# Fitting a minibinder to a Planctomycetota tyrosine phosphatase

This site posed a problem of mixed chemistry: exposed hydrophobic side chains lay among acids and arginines, and covering one kind meant approaching the other. The target was a protein-tyrosine-phosphatase from a Planctomycetota bacterium, and the binder had 94 residues. Every structure and binding outcome here came from prediction, with nothing measured.

Target sequence: MSGRKRIVFICSGNICRSPMAEAMLSASIEKQGLDLEASSAGTLGIEDHAADPDAIKAVGEEGIDLRNHRSRGVSRDILEDAFAVIVMAPVHEEDLGTRYPDTRDSIVRLWEYCPAGREAGEIEDPLGRGSDEFRRIRDVIRDALDHWLPNIGSS

Starting binder: SEEEKYKKLVEKGKEFLEVIKKLKENSKEKAKELKEELKKIVEEDEDFSKYFKVDFYVLDPENFPKKWKQHIKELEREKKYFLKELEEELEELQ

Predicted complex (target, then binder):
Amino acid sequence: MSGRKRIVFICSGNICRSPMAEAMLSASIEKQGLDLEASSAGTLGIEDHAADPDAIKAVGEEGIDLRNHRSRGVSRDILEDAFAVIVMAPVHEEDLGTRYPDTRDSIVRLWEYCPAGREAGEIEDPLGRGSDEFRRIRDVIRDALDHWLPNIGSS
Amino acid sequence: SEEEKYKKLVEKGKEFLEVIKKLKENSKEKAKELKEELKKIVEEDEDFSKYFKVDFYVLDPENFPKKWKQHIKELEREKKYFLKELEEELEELQ
């Protein structure tokens, strides 16, 4: 049946945070046989760009292949009927809430699902901060996803 | 030439980021004027326009009255990333 719940990760560039989150959730979906679909996009409208090499390396260390990722901008088609629109920072929430007010009820603040994210008030942007920071943010995203994912399995 | 193409892209990227710096340092009233300057920089060169594509909605402070400065910082970081990428490509061609 074609009723898979669509999960859309949103960050600014769709180059660092949301590609890692999409790839990590996709791996969990495949491993656990979940009836979900992961995708991602960016608020800045960057199209057809590879993920950051450090993002590729960070998830690659966990056996996840991000090399085929191509960035895309947010659009109504991407957001329409999404079960959850998962944002990485308050600026993403403000962007979507302004441009696509219908999505406000579907927005999930990923940083609220783990201690590091709650402390920082966001999933911090690792861009330009080196491989160790990408690994740290990968781990923060994984922690948040591990806490978020059980909340949607109520049936 | 490929090298000459990338030199032009780097120069335009630097010009773009200089205007972003002005946008950060000036009042919201100047934002519309600077946004138009940024649009011209991008639109004057078809190669640059294709490479340095930007959703200019982000640049208008009226769209983000609470967090506009943060949105500009996010844009600046991403465009600095792309400029670094262009500089690396140019370096490899030399």

The binder's fourth helix ran from target Val91 and Glu94, past Leu44 and Asp125, to His49. The preceding binder loop reached target Leu44, Glu94, Asp95, Thr98 and Arg99. Each variant was made from, and compared with, the best design up to that point, called the parent sequence.

## The fourth helix and the loop before it

Lys66Leu + Lys79Ala scored above the start and became the parent sequence. Lys66 had made a backbone hydrogen bond to target Glu94, which leucine only grazed, while alanine gave up a faint contact with target Ile46. Binder Tyr51 gained contact with target His49, but other hydrogen bonds disappeared, so the contacts did not readily explain the gain.

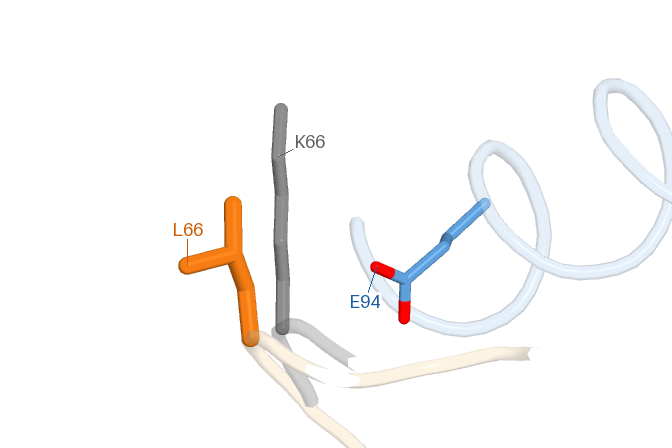
Lys66Leu beside target Glu94, with the old side chain gray, the new one orange and target residues blue. Each close-up shows one of several predicted models, with close polar atoms joined by dashes; the discussion ignores those that don't recur across predictions.

With Tyr57Asp + His71Asn, computed binding went down sharply. The loop's Tyr57 had rested against target Thr98 and Arg99, and His71 on the helix had touched target Val91 and Asp95 while hydrogen-bonding to Glu94. The variant could not be placed reliably; removing both rings may have cost too much contact surface.

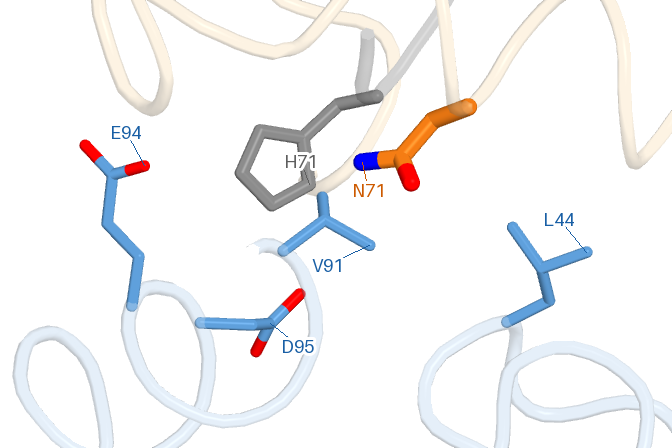
His71Asn with target Leu44, Val91, Glu94 and Asp95.

Leu66Glu + Leu75Phe was predicted to bind far more weakly. Phenylalanine met target Leu44 as leucine had, but Glu66 lost the light contact with target Glu94, and binder Phe64 left target Glu94 and Asp95. Repulsion between the new carboxylate and that acidic patch was one plausible cause.

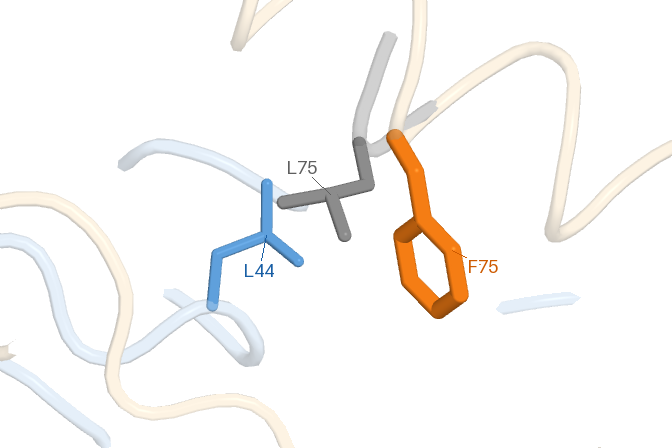
Leu75Phe beside target Leu44.

Phe64Tyr + Glu85Asn scored far below the parent sequence. Phe64, in the loop, had lain against target Glu94 and Asp95, whereas Glu85, far along the helix, had only brushed target His49. No dependable arrangement emerged to show whether the added hydroxyl or the lost charge mattered.

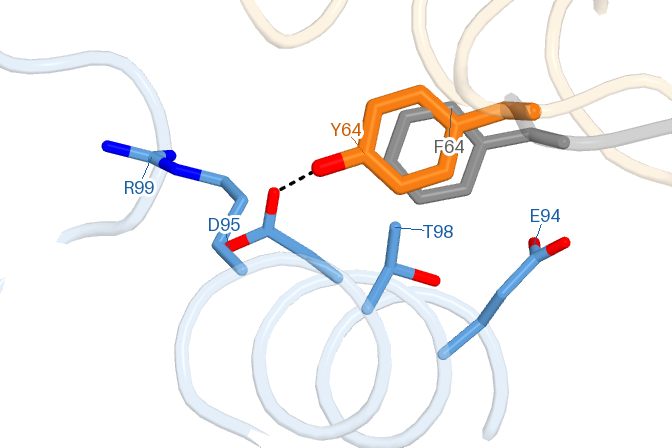
Phe64Tyr with target Glu94, Asp95, Thr98 and Arg99.

## Around target Ile15, Asp125 and Leu127

The modelled interaction got weaker with Val54Trp + Tyr81Trp. Loop position 54 traded a glancing contact with target Leu44 for packing against Ile46. Trp81 kept target Ile15 and Leu127, added His49 and hydrogen-bonded to Asp52. However, binder Phe82 left target Ile15 and Ile46, and binder Arg77 lost its bond to the target Leu127 backbone, suggesting that the larger rings disturbed their neighbours.

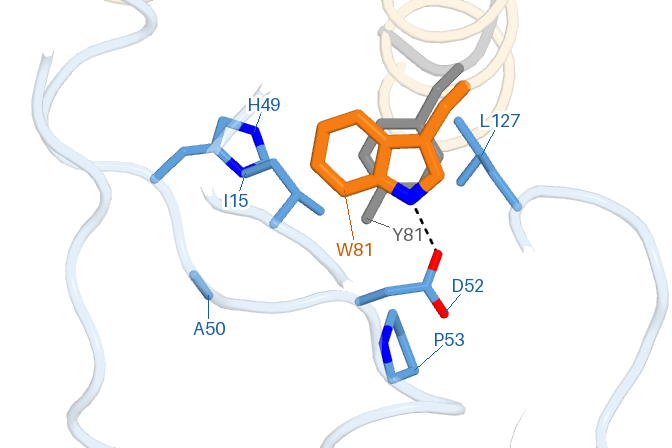
Tyr81Trp among target Ile15, His49, Asp52 and Leu127.

Tyr57Phe + Glu78Asp was far inferior by the score. Tyr57 had contacted target Thr98 and Arg99, while Glu78 had reached from the helix to target Gly13, Leu44 and Ile46, close to the like-charged Asp125. The new geometry was uncertain, but aspartate may have retained an awkward charge while offering less carbon for packing.

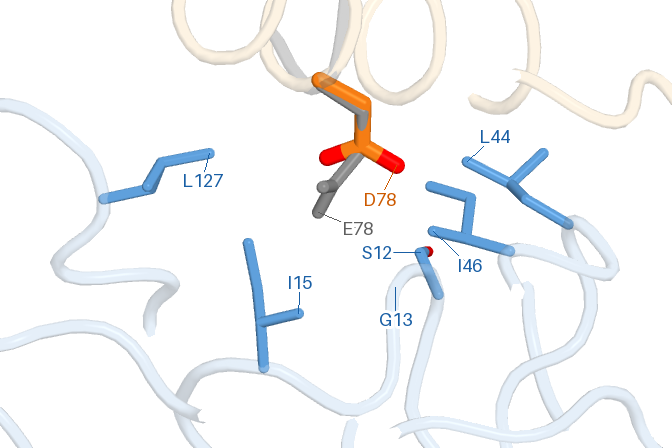
Glu78Asp, laid onto the earlier design's pose, with target Gly13, Ile15, Leu44 and Ile46.

His71Tyr + Arg77Tyr sent computed binding steeply down. On the helix, Arg77 had formed a salt bridge with target Asp125 and hydrogen bonds to the backbone of Asp125 and Leu127, a network tyrosine is poorly equipped to reproduce. The ring facing target Val91 also grew, and without a trustworthy complex the cause stayed open.

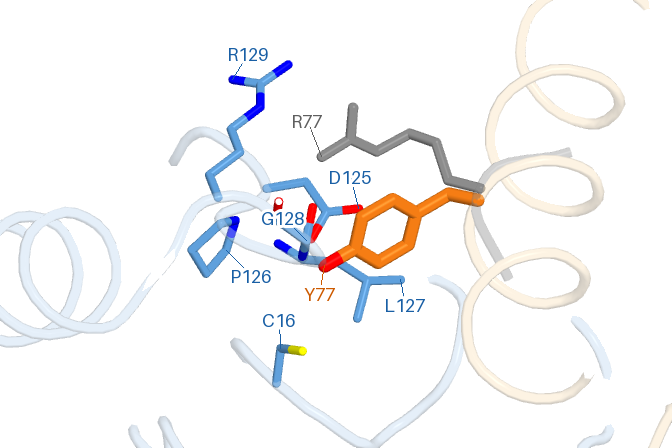
Arg77Tyr, laid onto the earlier design's pose, with target Asp125, Leu127 and Arg129.

Tyr51Glu + Tyr57Asp + Tyr81Phe was predicted to bind much more weakly. Tyr51, on the third helix, had met target His49, Tyr57 had met target Thr98 and Arg99, and Tyr81 had met target Ile15, Asp52 and Leu127. The binder's placement became uncertain, perhaps because two contacting rings had turned into acids near an already acid-rich site.

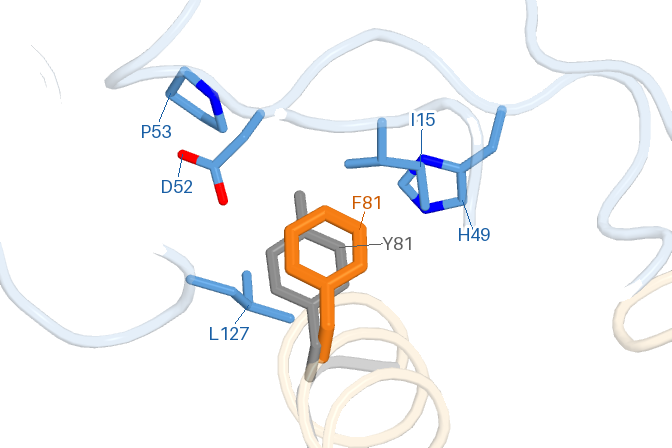
Tyr81Phe with target Ile15, His49, Asp52 and Leu127.

Phe64Pro + His71Asn + Tyr81Phe also scored far below the parent sequence. It removed two rings from beside target Glu94 and Asp95, along with the hydroxyl at binder position 81. No reliable binding mode remained, and the loss could not be assigned to one swap.

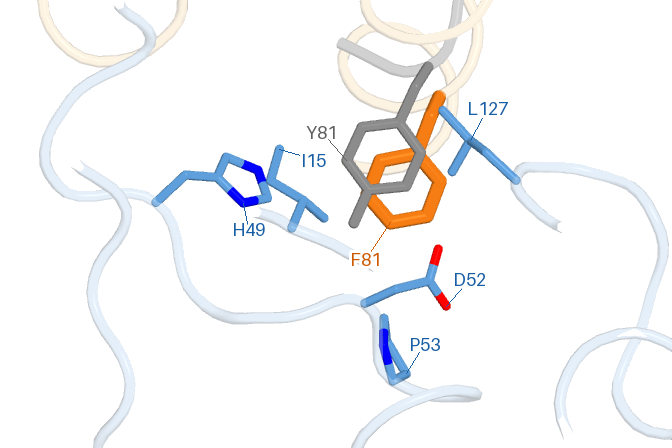
Tyr81Phe near target Ile15, Asp52, Pro53 and Leu127.

Phe64Pro + Lys67Val + Glu78Phe was predicted to bind far more tightly and became the parent sequence. Phe78 kept the glutamate's contacts with target Gly13, Leu44 and Ile46 and added Ile15 and Leu127. A nonpolar ring probably suited this hydrophobic patch, and it removed a negative charge near target Asp125.

Near the helix's start, Val67 touched target Glu94 and Asp95, while binder Leu66 took over the lysine's former partners, target Pro90, Val91 and Glu94. Pro64 retained target Glu94 but not Asp95. The gain belonged to the swaps jointly, and came despite binder Glu74 losing its salt bridge to target Arg17.

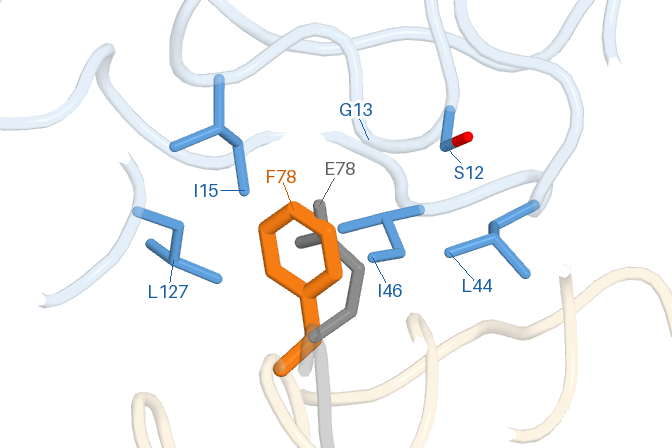
Glu78Phe among target Gly13, Ile15, Leu44, Ile46 and Leu127.

## The helix face from target Val91 to Asp52

Lys28Val + Tyr57Asn + His71Asn made the modelled interaction much weaker. His71 had by now hydrogen-bonded to target Thr43 and nestled against Leu44, Val91 and Asp95; the smaller asparagine kept only Leu44. Asn57 lost target Arg99, and binder Leu66 left target Pro90 and Val91. Position 28, on the second helix, had no persistent partner before or after.

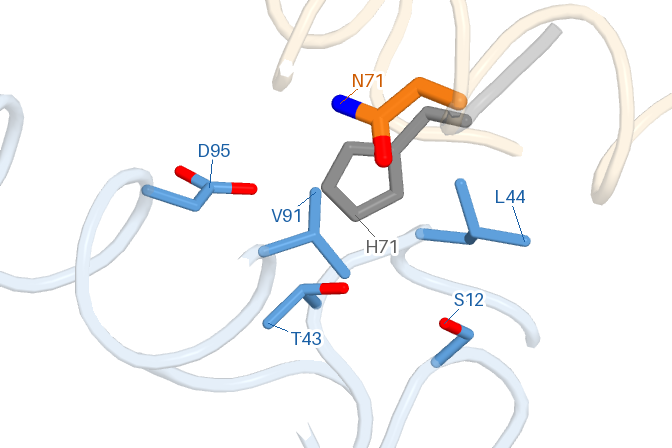
His71Asn with target Thr43, Leu44, Val91 and Asp95.

Computed binding fell a long way with His71Gln + Phe78His. Gln71 lost the bond to target Thr43 and only skimmed Val91 and Asp95, while binder Leu66 lost its packing. His78 reached the same residues as phenylalanine, but its more polar ring may have been costlier to bury.

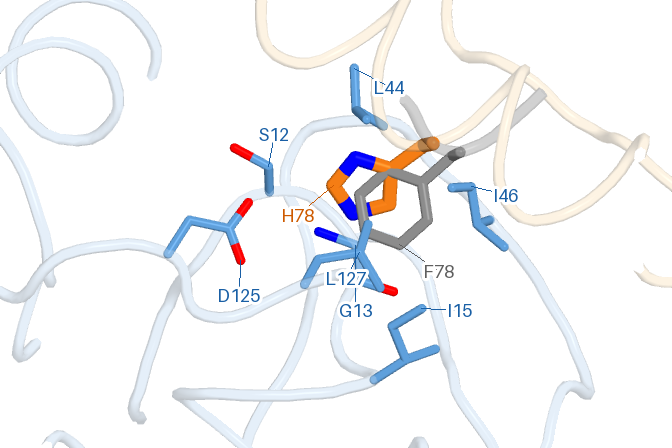
Phe78His with target Ile15, Leu44, Ile46, Asp125 and Leu127.

Tyr51Glu + Phe78Tyr + Tyr81Phe was inferior by the score. Tyr78 preserved the ring's contacts and added a hydrogen bond to target Asp125. Meanwhile Glu51 let go of target His49, and Phe81 touched target His49 and Leu127 without the tyrosine's bond to Asp52. The new contacts apparently did not repay the losses.

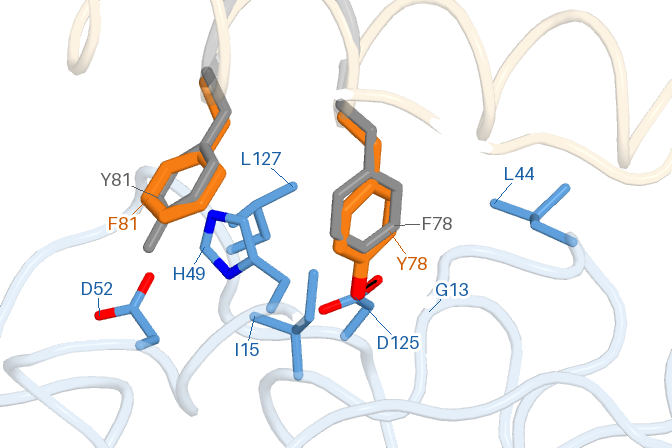
Phe78Tyr + Tyr81Phe with target Ile15, His49, Asp52, Asp125 and Leu127.

Ser27Leu + Val67Tyr scored far below the parent sequence. Loop position 27 engaged the target in neither form. Tyr67 exchanged target Asp95 for Pro90 and Val91 and gained a backbone hydrogen bond to Glu94. Elsewhere, binder Tyr51 and Lys53 lost target His49 and Glu47, respectively, so the bulky ring may have shifted the whole binder.

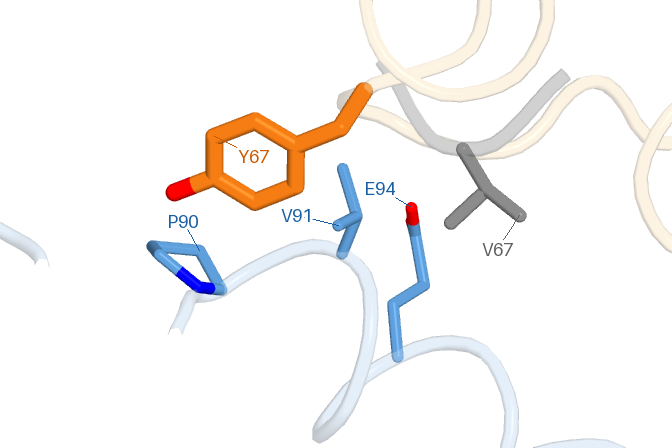
Val67Tyr with target Pro90, Val91 and Glu94, the old binder laid onto the new pose.

Tyr57Asn + His71Asn was predicted to bind more weakly. Again Asn57 lost target Arg99 and Asn71 kept only target Leu44, while binder Glu74 and Arg77 lost hydrogen bonds to target Ser12 and the Asp125 backbone. The drop had been larger with Lys28Val included, which no direct contact at position 28 explained.

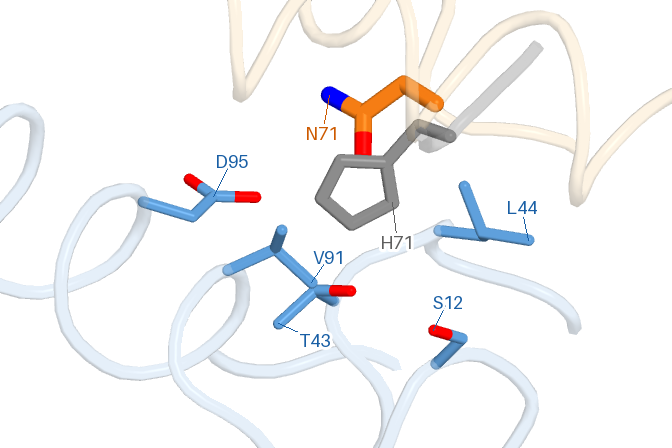
His71Asn near target Ser12, Thr43, Leu44 and Val91.

Asn26Glu + Glu74Asp left computed binding essentially unchanged and was not carried forward. Loop position 26 had no lasting contact either way. Asp74 preserved the hydrogen bond to target Ser12, suggesting that the shorter acid could serve, even near target Asp125.

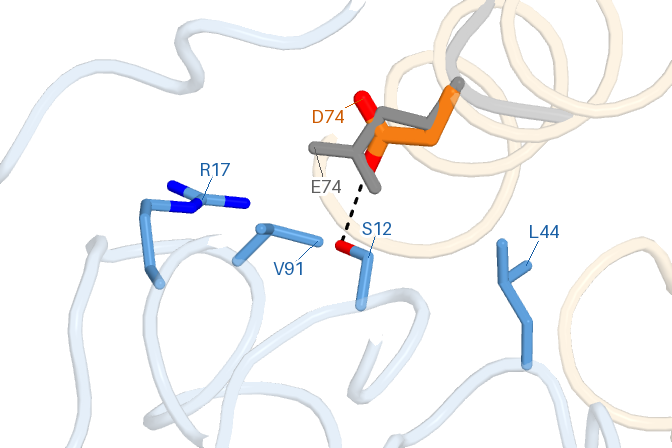
Glu74Asp with target Ser12, Arg17, Leu44 and Val91.

With Val67Tyr + His71Asn, the modelled interaction got far weaker. Tyr67 added target Val91 and a hydrogen bond to Asp95, but Asn71 kept only faint contacts. Binder Pro64 lost target Glu94, and binder Leu66 lost target Pro90 and Val91, consistent with crowding at the start of the helix.

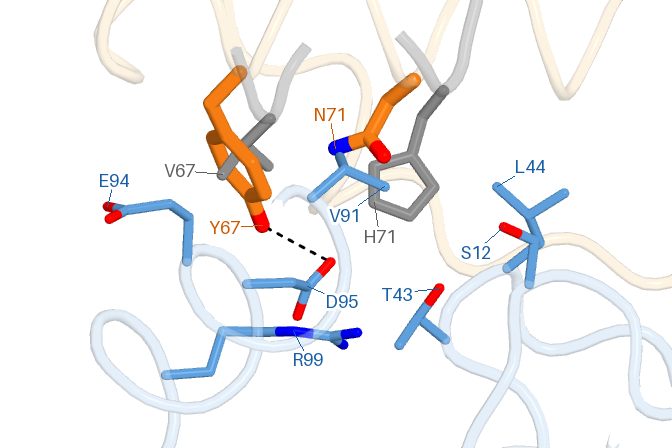
Val67Tyr + His71Asn with target Thr43, Leu44, Val91, Glu94 and Asp95.

Tyr57Asn + His71Asn + Tyr81Phe scored about level with the parent sequence, which was retained. The asparagines shed the same contacts as before, while Phe81 gave up its bond to target Asp52 but lay against His49, Asp52, Pro53 and Leu127. Comparison with Tyr57Asn + His71Asn alone isolated Tyr81Phe as helpful in this background, possibly through that broader packing.

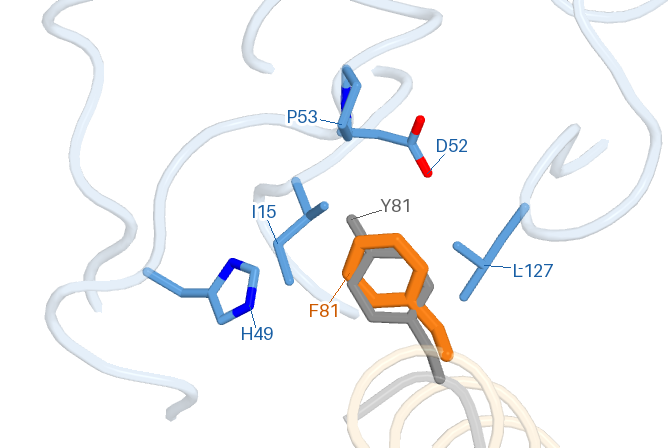
Tyr81Phe with target His49, Asp52, Pro53 and Leu127.

## The whole interface

The best design carried Phe64Pro + Lys66Leu + Lys67Val + Glu78Phe + Lys79Ala. It was predicted to bind far more tightly than the start, with a confidently modelled interface.

Final binder: SEEEKYKKLVEKGKEFLEVIKKLKENSKEKAKELKEELKKIVEEDEDFSKYFKVDFYVLDPENPPLVWKQHIKELERFAKYFLKELEEELEELQ

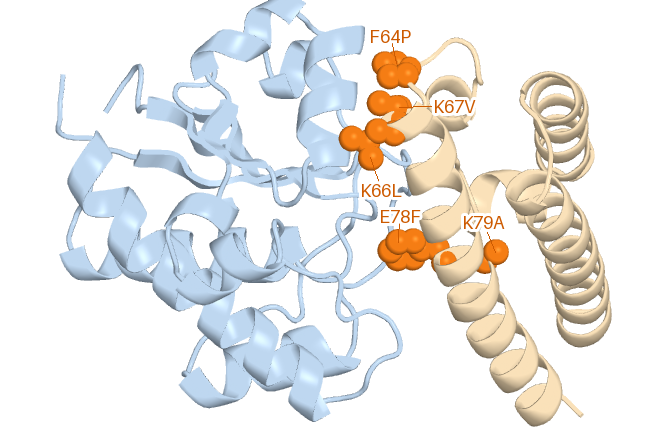
The final complex, with the target pale blue, the binder pale orange and side chains that differ from the start as orange spheres.

The predictions favored a nonpolar ring at binder position 78, over target Ile15, Leu44, Ile46 and Leu127, supported by Phe82 and a tyrosine or, in some backgrounds, phenylalanine at 81. They favored Leu66 and a compact Val67 around target Pro90 through Asp95, although these swaps were never tested singly.

Polar binder residues completed the preferred interface: His71 bonded to target Thr43, either acid at 74 to target Ser12, Arg77 to target Asp125, and Asp55 to target Arg99 and the Leu44 backbone. Binder Tyr51 and Tyr57 covered the edges.

The predictions went against variants with an acid or a more polar ring at 78, acids at 51, 57 or 66, tyrosine at 67 or 77, or paired tryptophans at 54 and 81. They also favored keeping Tyr57 and His71: variants replacing either scored lower, except when both became asparagine alongside Phe81.